Side-chain changes in a minibinder against a Micrococcales thioredoxin family protein

The site on this target, a thioredoxin family protein from Micrococcales, consists mostly of loops in which nonpolar side chains lie among polar groups and exposed backbone. A helical binder has to cover that uneven surface without stripping water from polar atoms and leaving them unpartnered. The structures and outcomes described here are computed rather than measured, so every effect on binding is a prediction.

Target sequence: MDVTVLYFAGCPSWRTTVERVHMAAEQASVPVEVTTLAVETIEEAQRVGFAGSPTVWLEGTDPFGQPDAVPALACRVYATADGMAGSPTVRQLADALRQRAA

Starting 68-residue binder: SRARRRYLRRLRSSMRRYEREMRIFRRQIRRKRARGDREGAEEDLFLYGQLQRAHRYALSEYRKAAAA

Backbone model:
Amino acid sequence: MDVTVLYFAGCPSWRTTVERVHMAAEQASVPVEVTTLAVETIEEAQRVGFAGSPTVWLEGTDPFGQPDAVPALACRVYATADGMAGSPTVRQLADALRQRAA
Amino acid sequence: SRARRRYLRRLRSSMRRYEREMRIFRRQIRRKRARGDREGAEEDLFLYGQLQRAHRYALSEYRKAAAA
């Protein structure tokens, strides 16, 4: 499964997200190939539909996305079982990987 | 135009989302401070500041598009 982590350097949580993708892939037993993509300008963000940093694509689709979101060169927040955070949890990523693989 | 109206709706929706998230973060920061989680509270405060910046940008874009 191809996984892309899109990031804006001003939002440093993306390294944690990459680690969590690998942990989630192990827990889900879903083989992954992870690529990172830097998004540095609002023009780039608009072009790719960047929903903020970090964004995770599974086979080019954002499993946490909202259809009407405006592209933004900004930090993205995630609702988790432990509250609002700057990255999805390992569990959220594992569930998304299992759902995409099924 | 249809494109401009669609863009205004998306900006409005984003601003409402940022406002909701900022309210949640304010509560969360208070809870983390109350339990002595200073590092977690500071991480949340950084994200809260980024939501404020995103909200200001969306509002600026809304005003420009509404005036056009």

The starting design serves as the first lead. The first mutant carries A65V, at a position in binder helix 2 that makes no lasting contact with the target. The change leaves predicted affinity about as it is. V65 also stays clear of the target, and although a contact between binder L51 and target V77 drops out, it has no evident cost. The change is not kept.

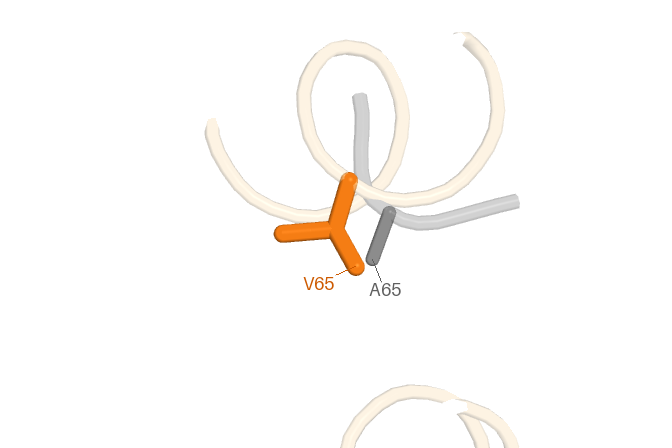
A65V is shown with the old side chain in gray and the new one in orange; target residues, blue in the close-ups, are too distant to be drawn here. Each close-up shows one of several predicted models, with close polar atoms joined by dashes; a bond that most other predictions lack is treated as absent in the text.

The next mutant combines S14A in helix 1 with E43H in helix 2. Binder S14 only grazes target V70, and E43 has no regular partner. The predicted outcome for engagement of the target is an improvement. A14 now rests against V70, H43 brushes target S13, and binder S13 and R17 gain contacts with target D68, including a hydrogen bond from the serine. Alanine plausibly suits the nonpolar valine better than a hydroxyl does and also favors a helix, but the two changes are not tested apart here. Both are carried into the current lead.

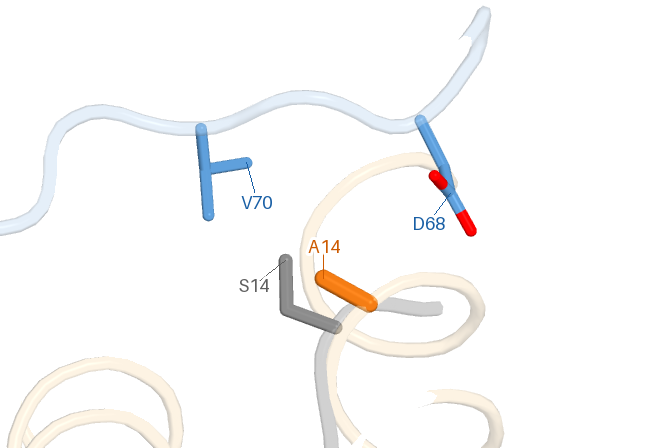
S14A is shown with target D68 and V70.

L47H replaces a helix 2 leucine that lies against target C75 and G86. Relative to the current lead, this mutant is predicted to be a far weaker binder. H47 meets target V77 instead, while binder A14, E21 and R53 lose their contacts with target V70, V77 and F8, respectively. A flat, polar ring probably fits poorly where the branched leucine sits, disturbing both helices. Leucine stays.

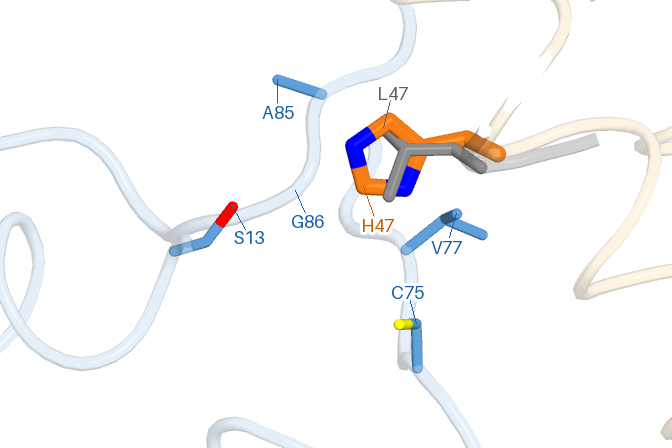
L47H is shown with target S13, C75, V77, A85 and G86.

F25S and R53Y are made together. In helix 1, F25 covers target V77 and M84; in helix 2, R53 touches target F8 and hydrogen bonds to the backbone of target L73. The pair greatly weakens predicted affinity and is dropped. The binder cannot be placed reliably on the target, so its new contacts are unknown. Serine may leave a nonpolar patch uncovered, and tyrosine may be too bulky at position 53, but neither can be blamed alone.

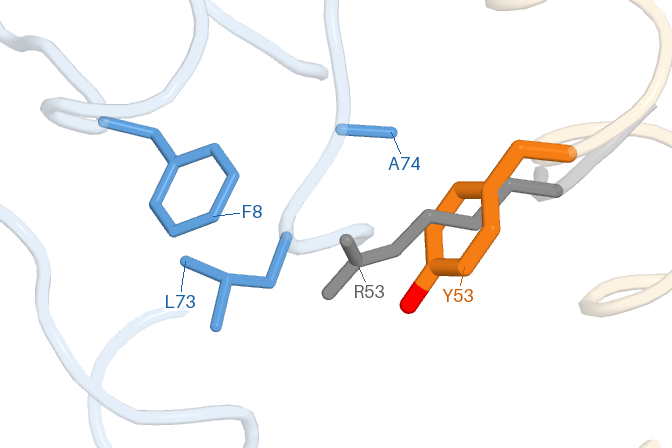
R53Y is shown with target F8, L73 and A74.

Another mutant pairs A14S, at the alanine beside target V70, with R53K, at the arginine that reaches target F8 and L73. The computed result is a loss of binding. S14 makes only glancing contact with V70, and K53 finds no consistent partner. Binder R17 also stops lying against target D68, and binder Q50 loses its hydrogen bond to the backbone of target C75. The result agrees with a preference for alanine at position 14, although the lysine may contribute. Neither change is kept.

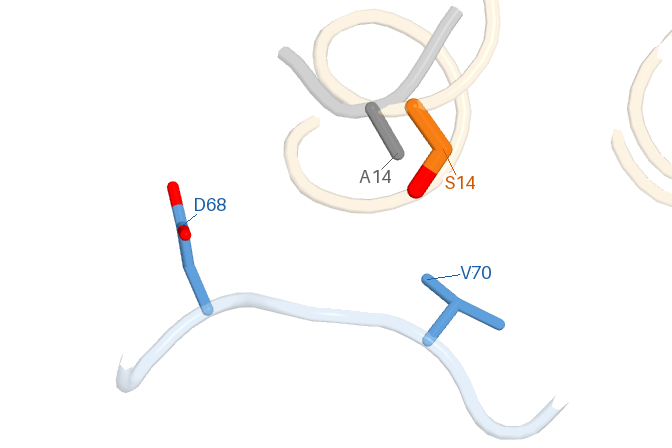
A14S is shown with target D68 and V70.

S13Q and R53W alter the helix 1 serine that hydrogen bonds to target D68 and, again, the arginine beside target F8 and L73. This mutant is modelled as a much weaker binder than the current lead and is set aside. Q13 lets go of D68, W53 lies against target L73 and A74 without a backbone hydrogen bond, and the bond from binder Q50 to target C75 disappears. Glutamine may be too long to reproduce the serine's interaction, and the large indole may displace helix 2; their effects cannot be separated.

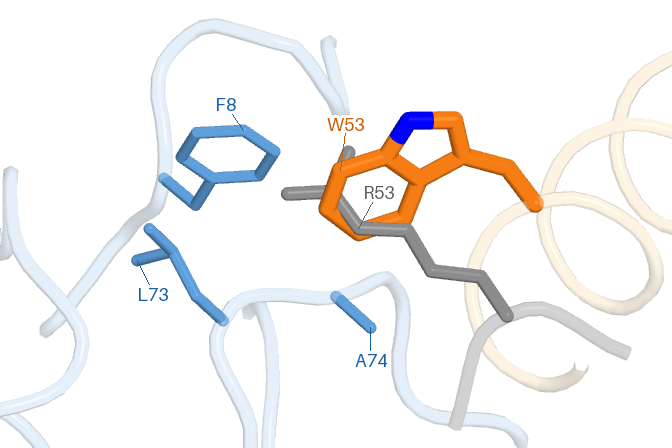
R53W is shown with target F8, L73 and A74.

S60A changes a helix 2 serine that has no sustained contact with the target. It improves predicted affinity and joins the current lead. A60 does not engage the target either, but neighboring binder E61 gains a hydrogen bond to target Q46, while binder R53 loses contact with target F8. The benefit is presumably indirect, perhaps because alanine, a better helix former than serine, steadies this stretch of the binder.

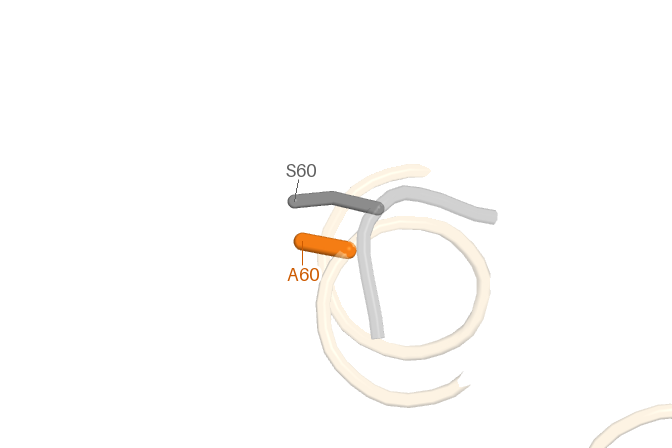
S60A is shown with no target residue near enough to be drawn.

A65V is now made on this updated lead, where A65 still lies away from the target. The predicted effect on engagement is essentially nil. Valine again gains no contact, which suggests that extra nonpolar surface is of little use this far from the interface. Alanine is retained.

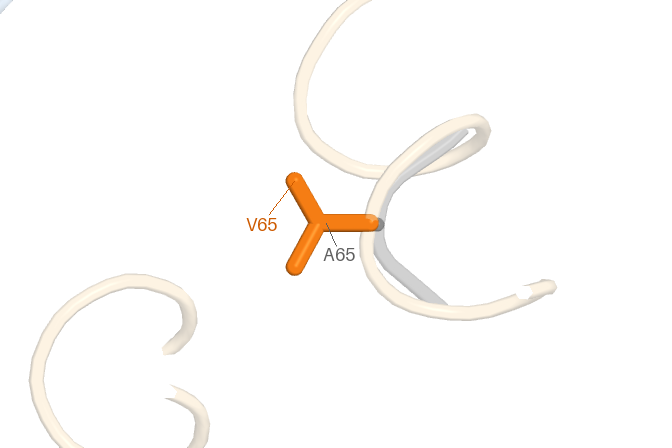
A65V is shown with no target residue within drawing range.

R17D reverses the charge of a helix 1 arginine that lies along target Q66 and D68 and forms a salt bridge with the latter. The mutant is expected to bind far more weakly than the current lead, and it is discarded. No dependable bound arrangement emerges. Aspartate cannot form the salt bridge and would place a negative charge near D68, so lost attraction and added repulsion are both likely causes.

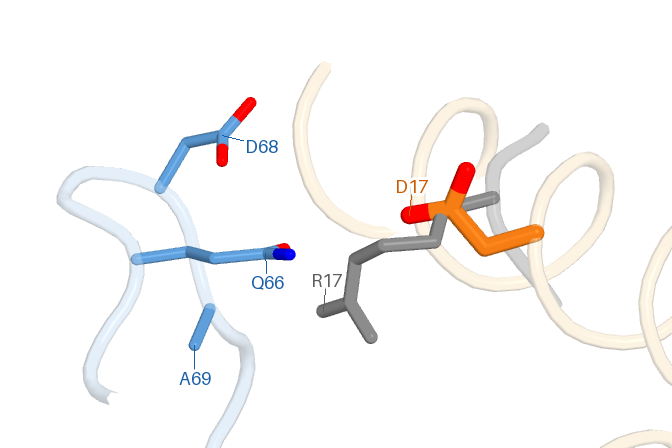
R17D is shown with target Q66, D68 and A69.

R17N puts a neutral amide in place of the same arginine, the partner of target Q66 and D68. This change also sharply weakens predicted affinity. N17 holds no contact with the target, and the losses spread: binder R10 comes away from target D68, binder L11 from target V70, and binder Q50 no longer bonds to the target C75 backbone. Repulsion alone therefore cannot explain both results at position 17. The site appears to need the reach and positive charge of arginine, which stays.

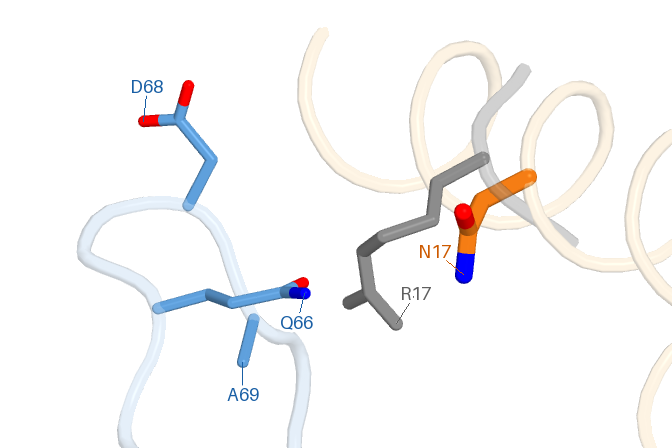
R17N is shown with target Q66, D68 and A69.

Y48H and R53L both fall in helix 2. Y48 has no regular target contact, whereas R53 in the current lead touches target A74 and hydrogen bonds to the backbone of target L73. Computed engagement is about unchanged. H48 remains off the interface, and L53 keeps the A74 contact without the hydrogen bond. Unless H48 compensates, that bond seems dispensable in this lead, so the earlier losses involving position 53 may reflect the particular replacements or the accompanying changes. The pair is not carried forward.

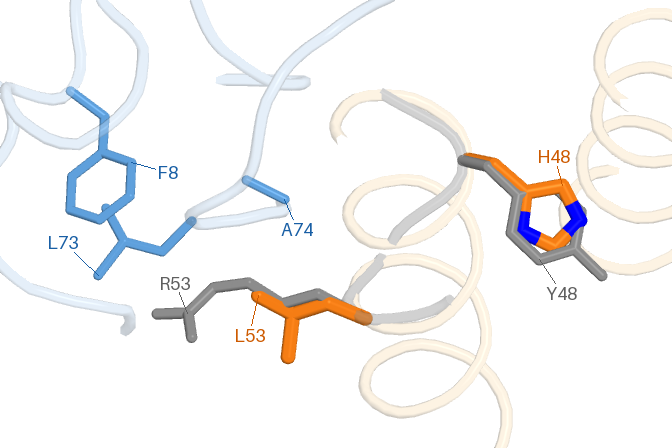
R53L and Y48H are shown with target F8, L73 and A74.

Y57Q replaces a helix 2 tyrosine that leans on target I42 and L73. Compared with the current lead, the mutant is the stronger predicted binder, and it takes over as lead. Q57 gives up I42 but stays against L73 and adds a hydrogen bond to its backbone. A flexible amide that satisfies exposed loop backbone is probably worth more here than the broader cover of an aromatic ring.

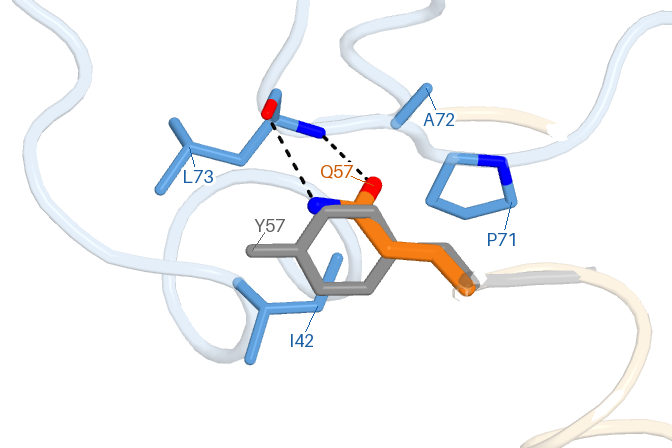
Y57Q is shown with target I42, P71, A72 and L73.

F25V and E61T shorten the phenylalanine over target V77 and M84 and the glutamate that hydrogen bonds to target Q46. Together they leave predicted affinity roughly where it is. V25 keeps only M84, and T61 scarcely reaches Q46. Binder L47 meanwhile trades target C75 for V77 and A85. A smaller nonpolar residue seems adequate at position 25, perhaps because L47 takes over the cover of V77. Neither change is adopted.

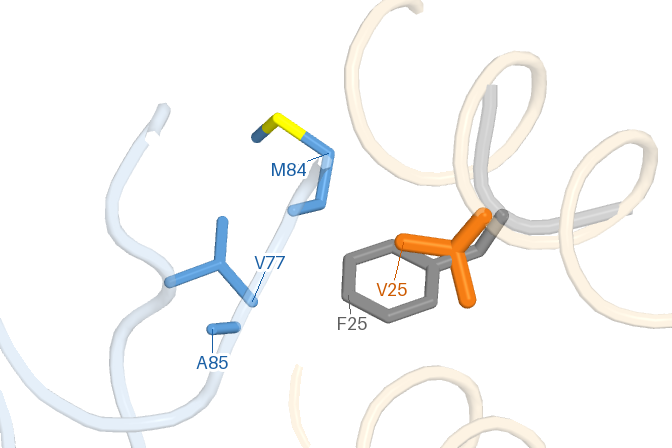
F25V is shown with target V77, M84 and A85.

I24N and F25M change adjacent helix 1 residues, both of which touch target M84, with F25 also reaching target V77. The modelled outcome is no appreciable change in binding. N24 only skims M84, M25 maintains contact with it, and binder L47 again shifts from target C75 to V77. As with valine, a nonpolar residue at position 25 appears sufficient without an aromatic ring. The current lead stands.

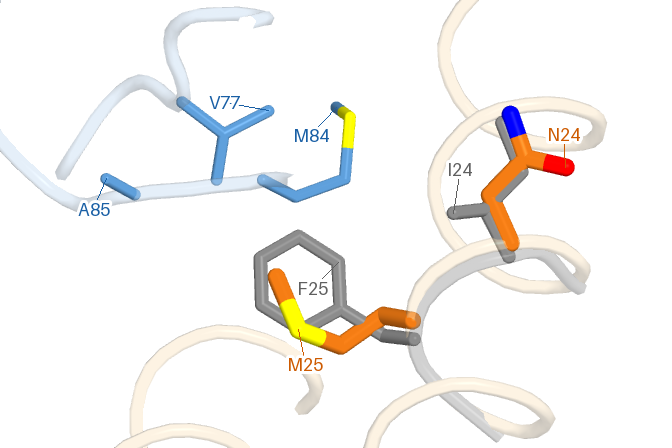
F25M and I24N are shown with target V77, M84 and A85.

I24M on its own exchanges the isoleucine against target M84 for an unbranched nonpolar residue. The mutant is predicted to be neither clearly stronger nor weaker than the current lead. M24 preserves the contact, and together with the asparagine result this suggests that position 24 is permissive. Isoleucine is retained.

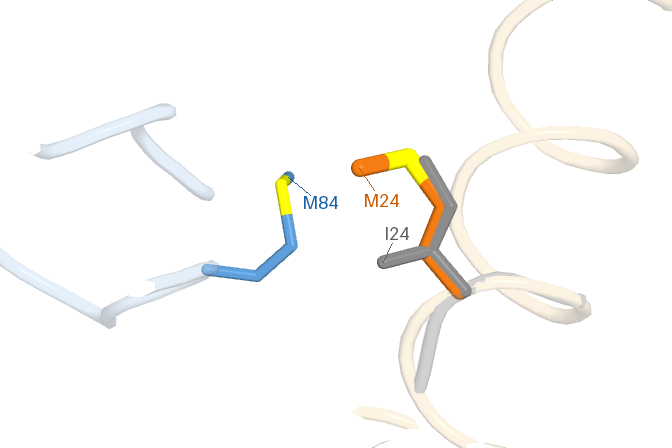
I24M is shown with target M84.

L47F and E61D enlarge the leucine beside target C75 and G86 and shorten the glutamate bonded to target Q46. The pair greatly lowers predicted affinity and is not kept. F47 retains both of the leucine's partners and adds target V77, while D61 is left with only a marginal contact to Q46. The contacts alone do not explain so large a loss. Because the Q46 bond is lost without evident cost in the mutant containing E61T, and histidine at position 47 also fares badly, a poorly fitting ring is the likelier cause, though this mutant does not isolate it.

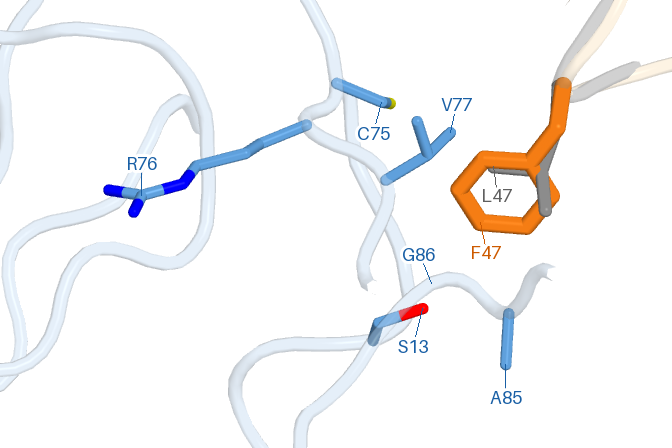
L47F is shown with target S13, C75, R76, V77, A85 and G86.

The best design overall carries S14A, E43H, S60A and Y57Q. It is predicted to bind far better than the starting design, and its interface is modelled with confidence.

Final sequence: SRARRRYLRRLRSAMRRYEREMRIFRRQIRRKRARGDREGAEHDLFLYGQLQRAHRQALAEYRKAAAA

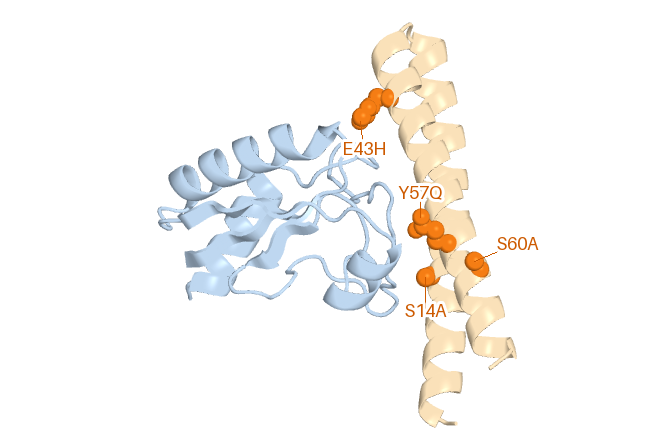
The whole final complex is shown with the target in pale blue, the binder in pale orange and the side chains that differ from the start as orange spheres.

The predictions favor a binder that pairs with the polar groups of the target's loops while covering their nonpolar side chains. In helix 1, the clearest requirement is a long, positive residue at position 17, where arginine meets target D68, supported by binder R10 and the short hydrogen bonding side chain of binder S13. Binder L11 and a small nonpolar A14 cover target V70. Near target M84, whose backbone bonds to binder Q28, position 25 appears to accept several nonpolar side chains, and position 24 is more tolerant still.

In helix 2, the predictions favor leucine at position 47 against target C75 and G86, flanked by the binder's nonpolar F46 and L51, and glutamines at positions 50 and 57 that bond to the backbone of target C75 and L73. Alanine is preferred to serine at position 60 despite making no steady contact, and H43 is favored only as part of a pair with A14. They argue against short acidic or neutral residues at position 17 and rings at position 47. Less certainly, since the evidence comes from paired changes, they also argue against serine at positions 14 and 25, glutamine at position 13, and lysine or large aromatic residues at position 53.